Engineer: How does a nanobody grip a surface where glutamates lie among hydrophobic side chains, when burying a charge means stripping away its water? That is the problem posed by this DUF2283 domain-containing protein from Cyanobacteriota.

The target sequence is: MKINYNSIEKTAYIELFSSEIIESEEVTSGIVYDFDAQEKIVGIELYHIEKLSIEELKSLYQVLETREEKQQLSDFLTSLIAVQAA

The starting nanobody is: QVQLVESGGGLVQAGGSLRLSCAASRRDSSIRKMAWFRQAPGKEREFVAKIRLRYGITTYGDSVKGRFTISRDKGKNTVYLQMDSLKPEDTAVYYCAASLSIDSSDPVGPYDYWGQGTQVTVSS

Modelled complex:
Amino acid sequence: MKINYNSIEKTAYIELFSSEIIESEEVTSGIVYDFDAQEKIVGIELYHIEKLSIEELKSLYQVLETREEKQQLSDFLTSLIAVQAA
Amino acid sequence: QVQLVESGGGLVQAGGSLRLSCAASRRDSSIRKMAWFRQAPGKEREFVAKIRLRYGITTYGDSVKGRFTISRDKGKNTVYLQMDSLKPEDTAVYYCAASLSIDSSDPVGPYDYWGQGTQVTVSS
């Protein structure tokens, strides 16, 4: 899992797999899931990250399948919250 | 072939609650999405809620967000629509829909199967 964060634009991309994207859906303002032909999530697009609620950020865990992916997300969100609090 | 059967419709007073159910006649592992739509007399069919079965990801129409909850029964192709804080404008026929796996031989639109609908009437 690769996370690419742009702190200036307040955007991030989470790459789960390098499959072809055939459908994208914004499930709430600021969270877009990218799907392959098998409905597998291959990427997550985040924008206006400073406006996402804690509940919206927690919803990202429901699409992660491994403990390693969940830990990487937790590390990212922890660093993000620490920066915003400063 | 899959048949969708809605149930749980009826008459309720404003502010009340109803729970709709939609069951597939057979388990079909190729069903990827299930959704609820509604249509009031003289209006176009309106998207209400969708669930993507692989991850349980839910999406709601703006007019029902915060009041309605779509859920699924694990191990079955059954979905529910919990409708709370009902308003007279929620009065409609509610339709269940399902979408299959996309492949080159069946690149259909959003939904392949539709139920017959169940009437929901909200009195003031």

Analyst: Every structure and outcome here reflects a prediction model's reading of the interface, with nothing measured in a lab. Numbering runs sequentially along each chain, without an antibody scheme. The starting nanobody has no reliable placement on the target.

Engineer: What does Arg32Val/Arg54Tyr/Gly56Asn/Gly109Glu do?

Analyst: It is a better predicted binder and becomes the template, the design that later mutations build on. A defined pose appears. Val32 in CDR1 rests against the target's Glu39, while Tyr54 in CDR2 lies along the target's Lys40 and Glu65, hydrogen-bonding to the latter. Asn56 only grazes the target, and Glu109 makes no lasting contact. Less flexible, uncharged side chains may settle more easily than the arginines, but no mutation is isolated.

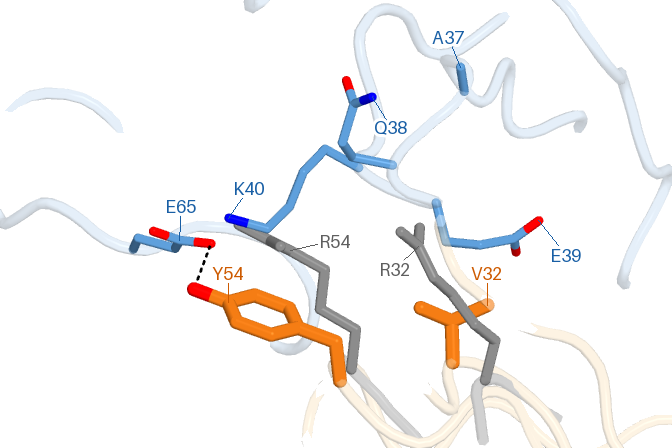
Arg54Tyr and Arg32Val near the target's Glu39, Lys40 and Glu65, with old side chains gray, new ones orange and target residues blue. The close-ups each come from a single predicted structure, whose polar contacts are dashed; the text goes by what most predictions agree on, which may be fewer bonds.

Engineer: And Arg52Lys/Tyr54Asp/Ile57Tyr/Asp103Val?

Analyst: The modelled interface deteriorates sharply, leaving no dependable pose. In the template, Arg52 forms salt bridges with the target's Glu23, Glu25 and Glu39, and Ile57 touches the target's Tyr33. Lysine may not span those carboxylates as arginine does, and Asp54 would put a negative charge beside the target's Glu65.

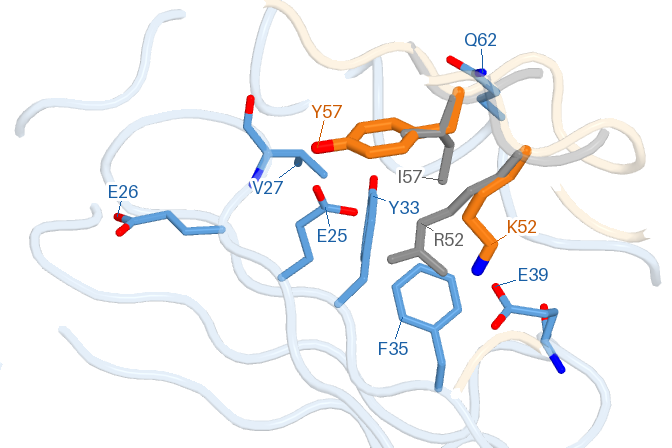
Ile57Tyr and Arg52Lys laid onto the template's pose, near the target's Glu25, Tyr33, Phe35 and Glu39.

Engineer: What about Tyr55Ile/Ser101Met?

Analyst: This variant is a far poorer predicted binder and cannot be placed reliably. Tyr55 in CDR2 nestles among the target's Phe35, Lys40, Ile41 and Val63 and hydrogen-bonds to the Ile41 backbone. Isoleucine offers neither ring nor hydroxyl. Since Ser101 only skims the target, losing the tyrosine is the likelier cause.

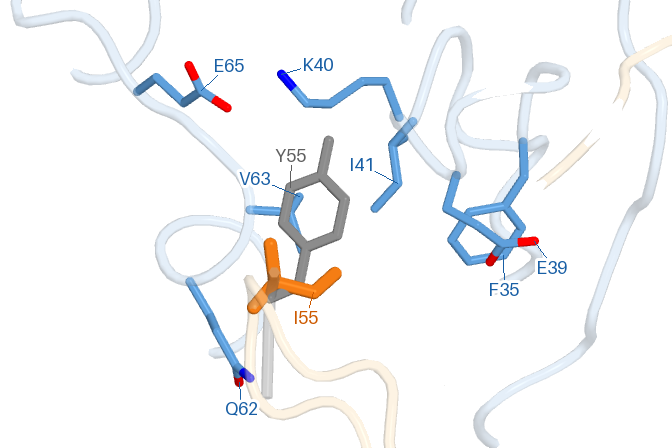
Tyr55Ile laid onto the template's pose, among the target's Phe35, Lys40, Ile41 and Val63.

Engineer: How does Ile57Leu/Asp103Lys fare?

Analyst: The modelled interaction gets stronger, so both mutations enter the template. Leu57 keeps contact with the target's Tyr33 and also reaches its Val63. Lys103 in CDR3 has no stable partner, though swapping negative for positive charge may suit this acidic surface. The gain comes despite the binder's Lys33 losing its salt bridge to the target's Glu39.

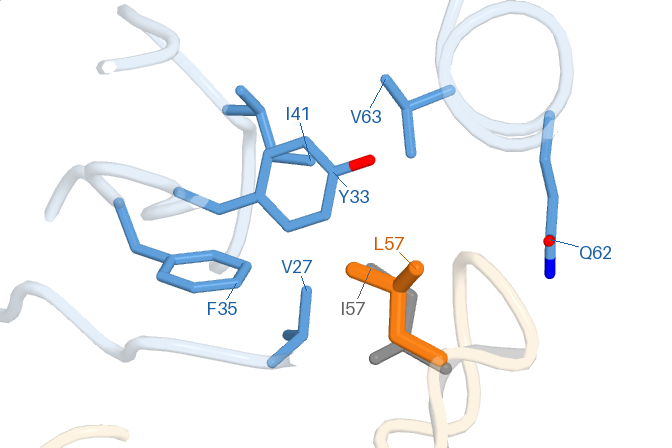
Ile57Leu beside the target's Tyr33 and Val63.

Engineer: What happens with Arg52Tyr/Asn56Gly/Thr58Ala?

Analyst: It is superior by the score and becomes the template. Tyr52 gives up the arginine's salt bridges, but hydrogen-bonds to the target's Glu25 and lies against both Glu25 and Phe35. Gly56 keeps a backbone hydrogen bond to the target's Gln62. Ala58 brushes the target's Val27, and the binder's Thr59 now meets Val27 and Glu25. Close fit may be compensating for lost charge pairing, although the mutations share the credit.

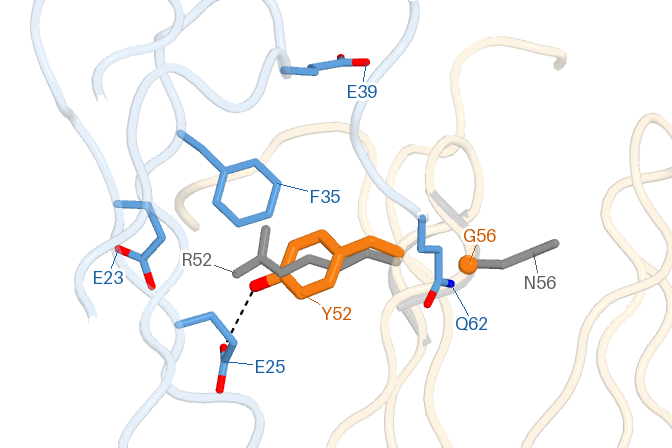
Arg52Tyr and Asn56Gly with the target's Glu25, Phe35 and Gln62.

Engineer: And Tyr54Arg/Leu57Ile?

Analyst: The score is essentially unchanged, and the template stays. Arg54 replaces tyrosine's hydrogen bonds to the target's Lys40 and Glu65 with a salt bridge to Glu65. Ile57 trades the target's Val63 for Val27 while retaining Tyr33. These look like even exchanges.

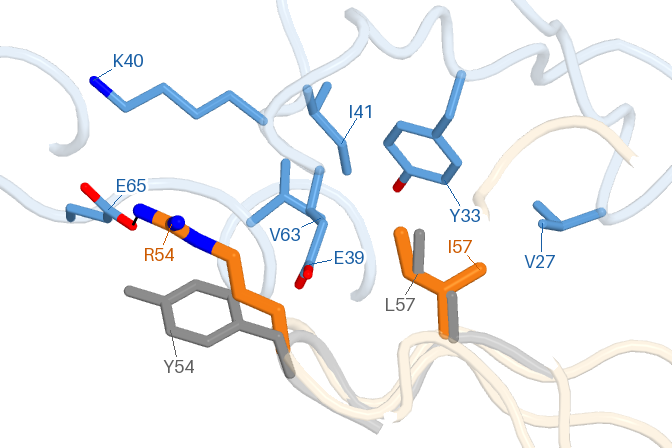
Leu57Ile and Tyr54Arg near the target's Val27, Tyr33, Lys40 and Glu65.

Engineer: What of Leu57Ile/Leu100Gln/Pro110Val?

Analyst: Predicted binding is about level, so nothing is adopted. Ile57 touches the target's Val27, Tyr33, Phe35 and Gln62, but the binder's Tyr55 and Gly56 lose their backbone hydrogen bonds to Gln62, and Tyr54 loses its bond to the target's Lys40. Gains and losses may cancel. Positions 100 and 110 remain peripheral.

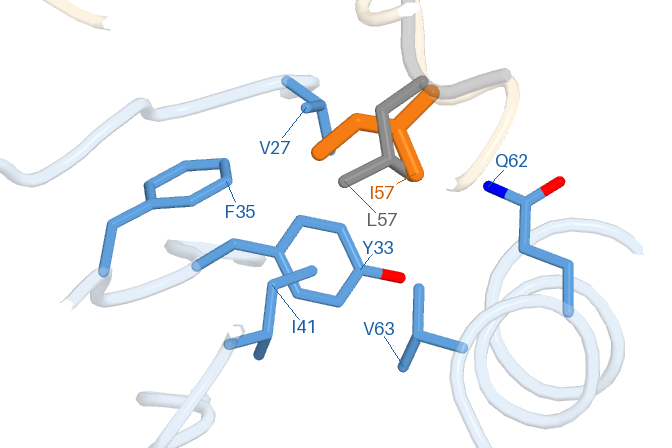
Leu57Ile among the target's Val27, Tyr33, Phe35 and Gln62.

Engineer: How about Val32Arg/Leu57Ile/Lys103Asp?

Analyst: This combination is expected to reduce affinity greatly, and no trustworthy pose remains. Ile57 is tolerated in other variants, so suspicion falls on the charge changes. Arg32 replaces a compact contact with the target's Glu39, while Asp103 brings an acid to where lysine skims the target's Ile22 and Glu23.

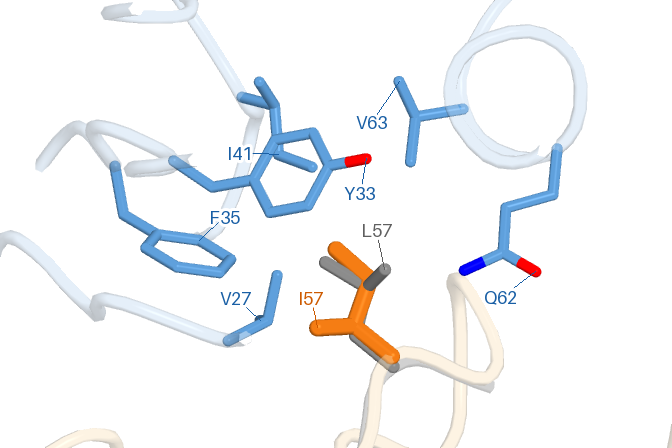
Leu57Ile near the target's Val27, Tyr33 and Val63.

Engineer: And Val32Phe/Tyr52Asn/Lys103Thr?

Analyst: It is far inferior by the score, with no settled placement. Asparagine is probably too short to reproduce Tyr52's contacts with the target's Glu25 and Phe35. Phe32 may also crowd the target's Glu39, and the positive charge at 103 disappears.

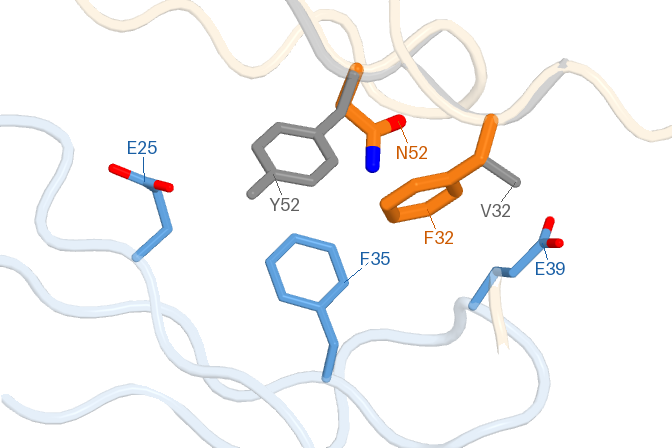
Tyr52Asn and Val32Phe laid onto the template's pose, by the target's Glu25, Phe35 and Glu39.

Engineer: What does Val32Glu/Lys50Asn/Tyr54Asp give?

Analyst: A much poorer predicted binder, whose position is uncertain. Glu32 and Asp54 would face the target's Glu39 and Glu65, and Asn50 removes the lysine's salt bridge to the target's Glu25. Electrostatics plausibly works against all three mutations.

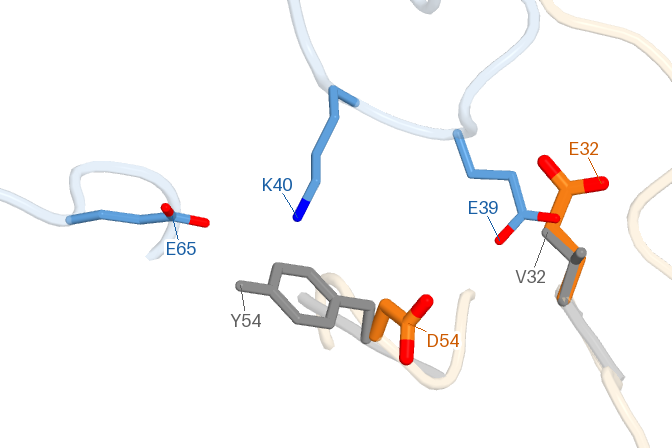
Tyr54Asp and Val32Glu laid onto the template's pose, by the target's Glu39, Lys40 and Glu65.

Engineer: What about Ser29Asp/Leu57Ile/Asp106Asn?

Analyst: The modelled interface improves, and this becomes the template. Ile57 again spreads across the target's Val27, Tyr33, Phe35 and Gln62. This time the binder's backbone hydrogen bonds to Gln62 survive, though Tyr54 loses its bond to the target's Lys40. Neither Asp29 nor Asn106 has a lasting contact. Since Ile57 also appears in variants that merely tie, it cannot take the credit alone.

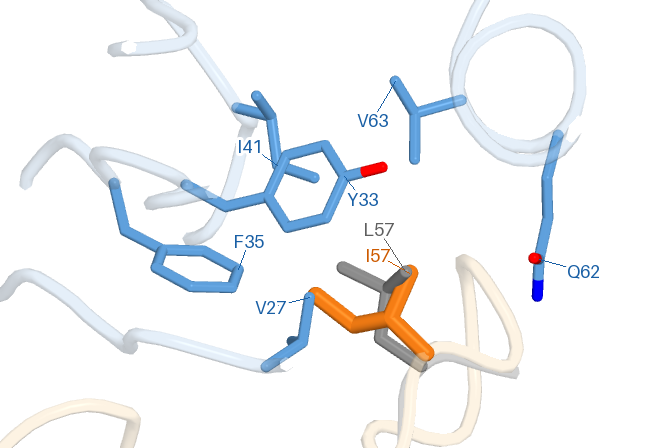
Leu57Ile against the target's Val27, Tyr33, Phe35 and Gln62.

Engineer: And Lys50Tyr/Tyr55Met/Thr59Gly?

Analyst: The modelled interaction gets far weaker, and the pose becomes unreliable. Lys50's salt bridge to the target's Glu25 is removed, along with the Thr59 side chain that covers the target's Glu25 and Val27. Methionine is hydrophobic, but cannot supply Tyr55's side-chain hydrogen bond to the target's Ile41. Any of these losses could matter.

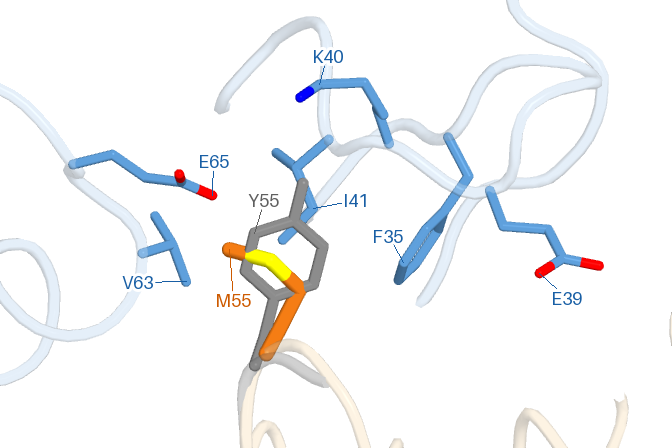
Tyr55Met laid onto the template's pose, near the target's Phe35, Ile41 and Val63.

Engineer: How does Val32Arg/Tyr52Arg/Tyr54Arg/Lys103Ser compare?

Analyst: It is markedly inferior by the score, despite new salt bridges. Arg52 pairs with the target's Glu23, Glu25 and Glu39, and Arg54 with its Glu65. However, Arg54 also approaches the target's like-charged Lys40, and Tyr55 loses contact with the target's Phe35. Arg32 still touches Glu39, while Ser103 drops lysine's hydrogen bond to the target's Ile22 backbone. Charge pairing apparently fails to make up for the altered fit.

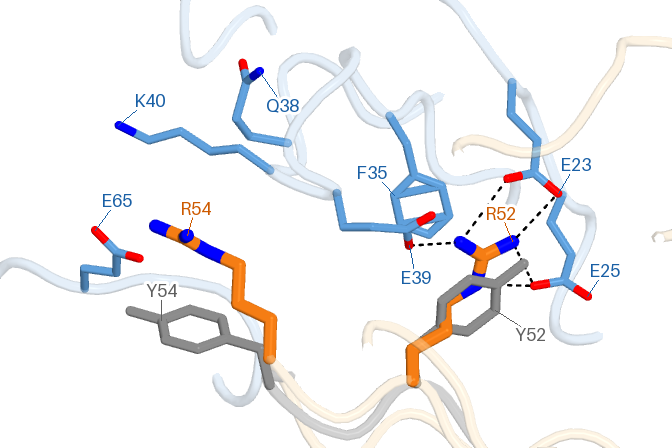
Tyr52Arg and Tyr54Arg with the target's Glu23, Glu25, Glu39, Lys40 and Glu65.

Engineer: What happens with Pro107Ala/Pro110Val?

Analyst: The pair is expected to enhance affinity and joins the template. Neither position holds a contact before or after. The binder's Ser104, however, now lies against the target's Glu23, with side-chain and backbone hydrogen bonds, while Ile57 leaves the target's Phe35. Proline restricts the backbone, so removing both may let CDR3 settle against the target's strand.

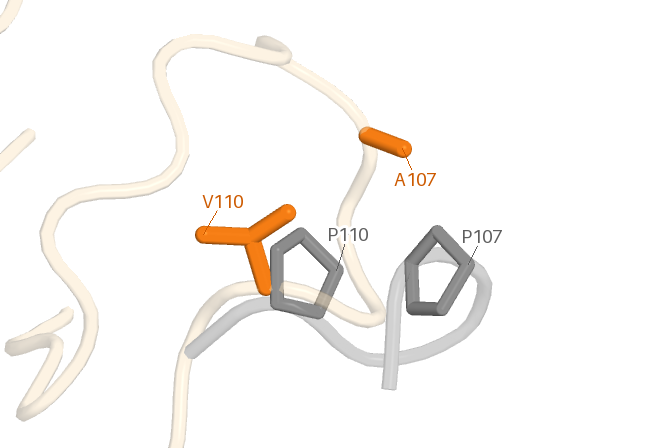
Pro107Ala and Pro110Val, with the old binder laid onto the new pose and no target residue close enough to draw.

Engineer: And Tyr52Phe/Tyr54Gln/Tyr55Thr/Ser104Ala?

Analyst: The modelled interface deteriorates badly, and no convincing pose emerges. Phe52 lacks the hydroxyl for the target's Glu25, and Ala104 lacks the one for its Glu23. Gln54 and Thr55 remove the rings that meet the target's Glu65 and Phe35. With so much changed, the individual costs are unknown.

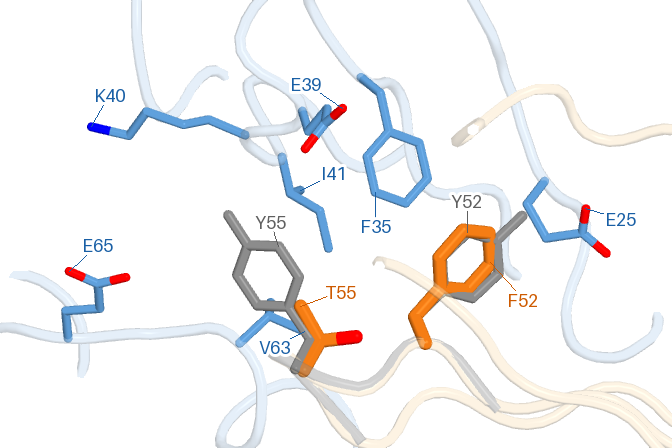
Tyr55Thr and Tyr52Phe laid onto the template's pose, near the target's Glu25, Phe35 and Ile41.

Engineer: What about Gly56Met/Ile102Phe?

Analyst: This is a substantially poorer predicted binder. Met56 keeps the backbone bond to the target's Gln62. Phe102 retains isoleucine's contacts with the target's Phe35 and Glu39 but loses Glu23, and Val32 slips off Glu39. Extra bulk may disturb the fit, though these modest changes do not fully explain so large a drop.

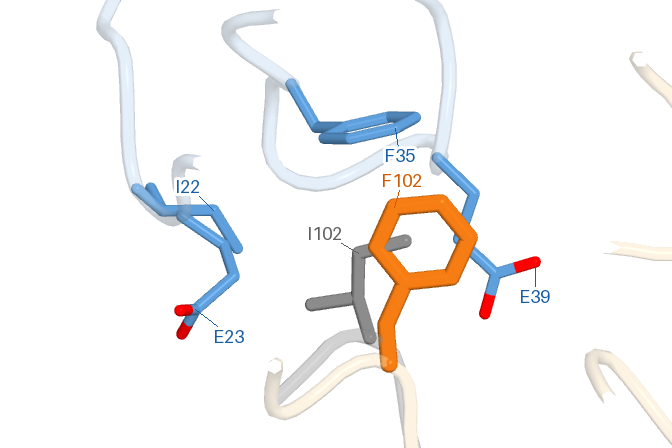
Ile102Phe beside the target's Glu23, Phe35 and Glu39.

Engineer: And Val32Arg/Tyr52Arg/Tyr54Gly?

Analyst: A large reduction in affinity is expected. Both arginines form salt bridges to the target's Glu39, and Arg52 also to its Glu25, but Gly54 abandons the target's Glu65. The binder's Gly56, Thr59 and Ile102 lose their respective contacts with the target's Gln62, Glu25 and Phe35. Again, added salt bridges accompany a seemingly looser fit.

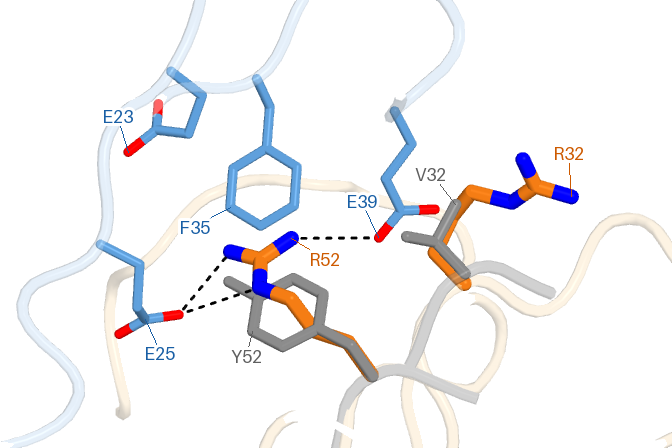
Tyr52Arg and Val32Arg near the target's Glu25, Phe35 and Glu39.

Engineer: What does Tyr52Trp/Ile102Arg/Ser104Tyr do?

Analyst: The modelled interaction weakens drastically, with no credible placement. Every replacement is larger than its predecessor. Trp52 and Arg102 would have to fit around the target's Phe35, and Tyr104 where serine sits snugly against the target's Glu23, Ser24 and Glu25. Crowding is a reasonable inference.

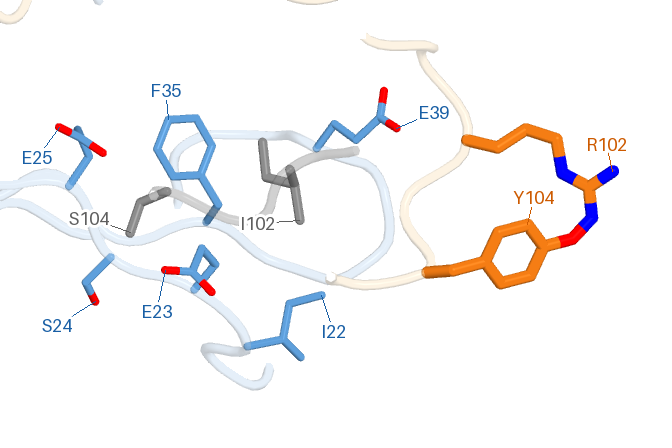
Ser104Tyr and Ile102Arg laid onto the template's pose, by the target's Glu23, Ser24, Glu25 and Phe35.

Engineer: And Tyr54Arg/Tyr55His/Ser104Gly?

Analyst: By the score it is greatly inferior. Arg54 leaves the target's Glu65 for the backbone of its Gln38. Of tyrosine's contacts, His55 keeps only a touch on the target's Ile41, and Gly104 keeps only the backbone bond to the target's Glu23. Ile57 gains hydrophobic contacts, but apparently too little to compensate. Since Arg54 is tolerated earlier, positions 55 and 104 are the stronger suspects.

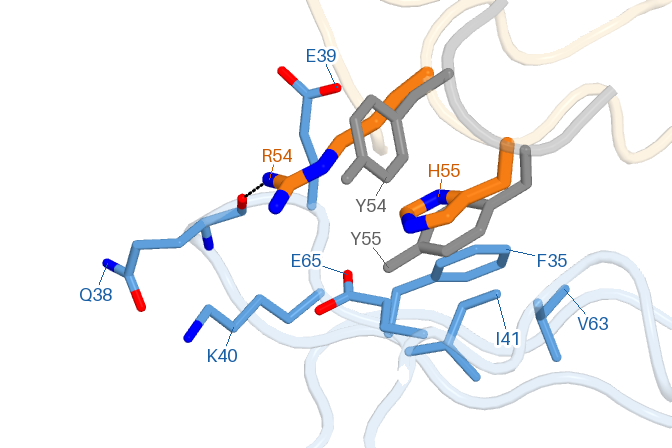
Tyr55His and Tyr54Arg near the target's Gln38, Ile41 and Glu65.

Engineer: Which design comes out best overall?

Analyst: The template that takes in Pro107Ala/Pro110Val. It is a far better predicted binder than the start, with a confidently modelled interface.

Its sequence is: QVQLVESGGGLVQAGGSLRLSCAASRRDDSIVKMAWFRQAPGKEREFVAKIYLYYGIATYGDSVKGRFTISRDKGKNTVYLQMDSLKPEDTAVYYCAASLSIKSSNAVEVYDYWGQGTQVTVSS

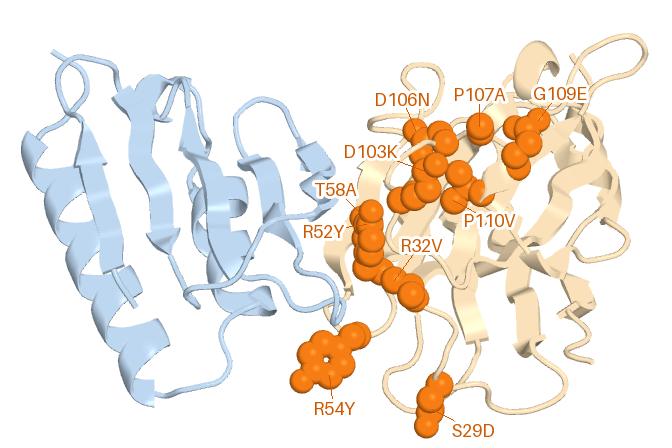
The whole final complex, with the target pale blue, the binder pale orange and side chains that differ from the start as orange spheres.

Engineer: So what does this target want from a binder?

Analyst: The predictions favor a CDR2 whose tyrosines combine close packing with hydrogen bonds: Tyr55 among the target's Phe35, Lys40, Ile41 and Val63, Tyr52 at its Glu25 and Phe35, and Tyr54 at its Glu65. Every variant replacing Tyr55 falls sharply, though always with other mutations present. Around these, the binder's Lys50 pairs with the target's Glu25, Gly56 offers its backbone to Gln62, isoleucine or leucine at 57 covers Tyr33, and Thr59 meets Glu25 and Val27.

Elsewhere, they favor compact Val32 and Ile102 against the target's Glu39, a small hydrogen-bonding Ser104 at its Glu23, and a CDR3 without prolines at 107 and 110. They disfavor acids facing the target's glutamates, extra bulk at 32, 102 or 104, and clusters of arginines that gain salt bridges at the expense of fit.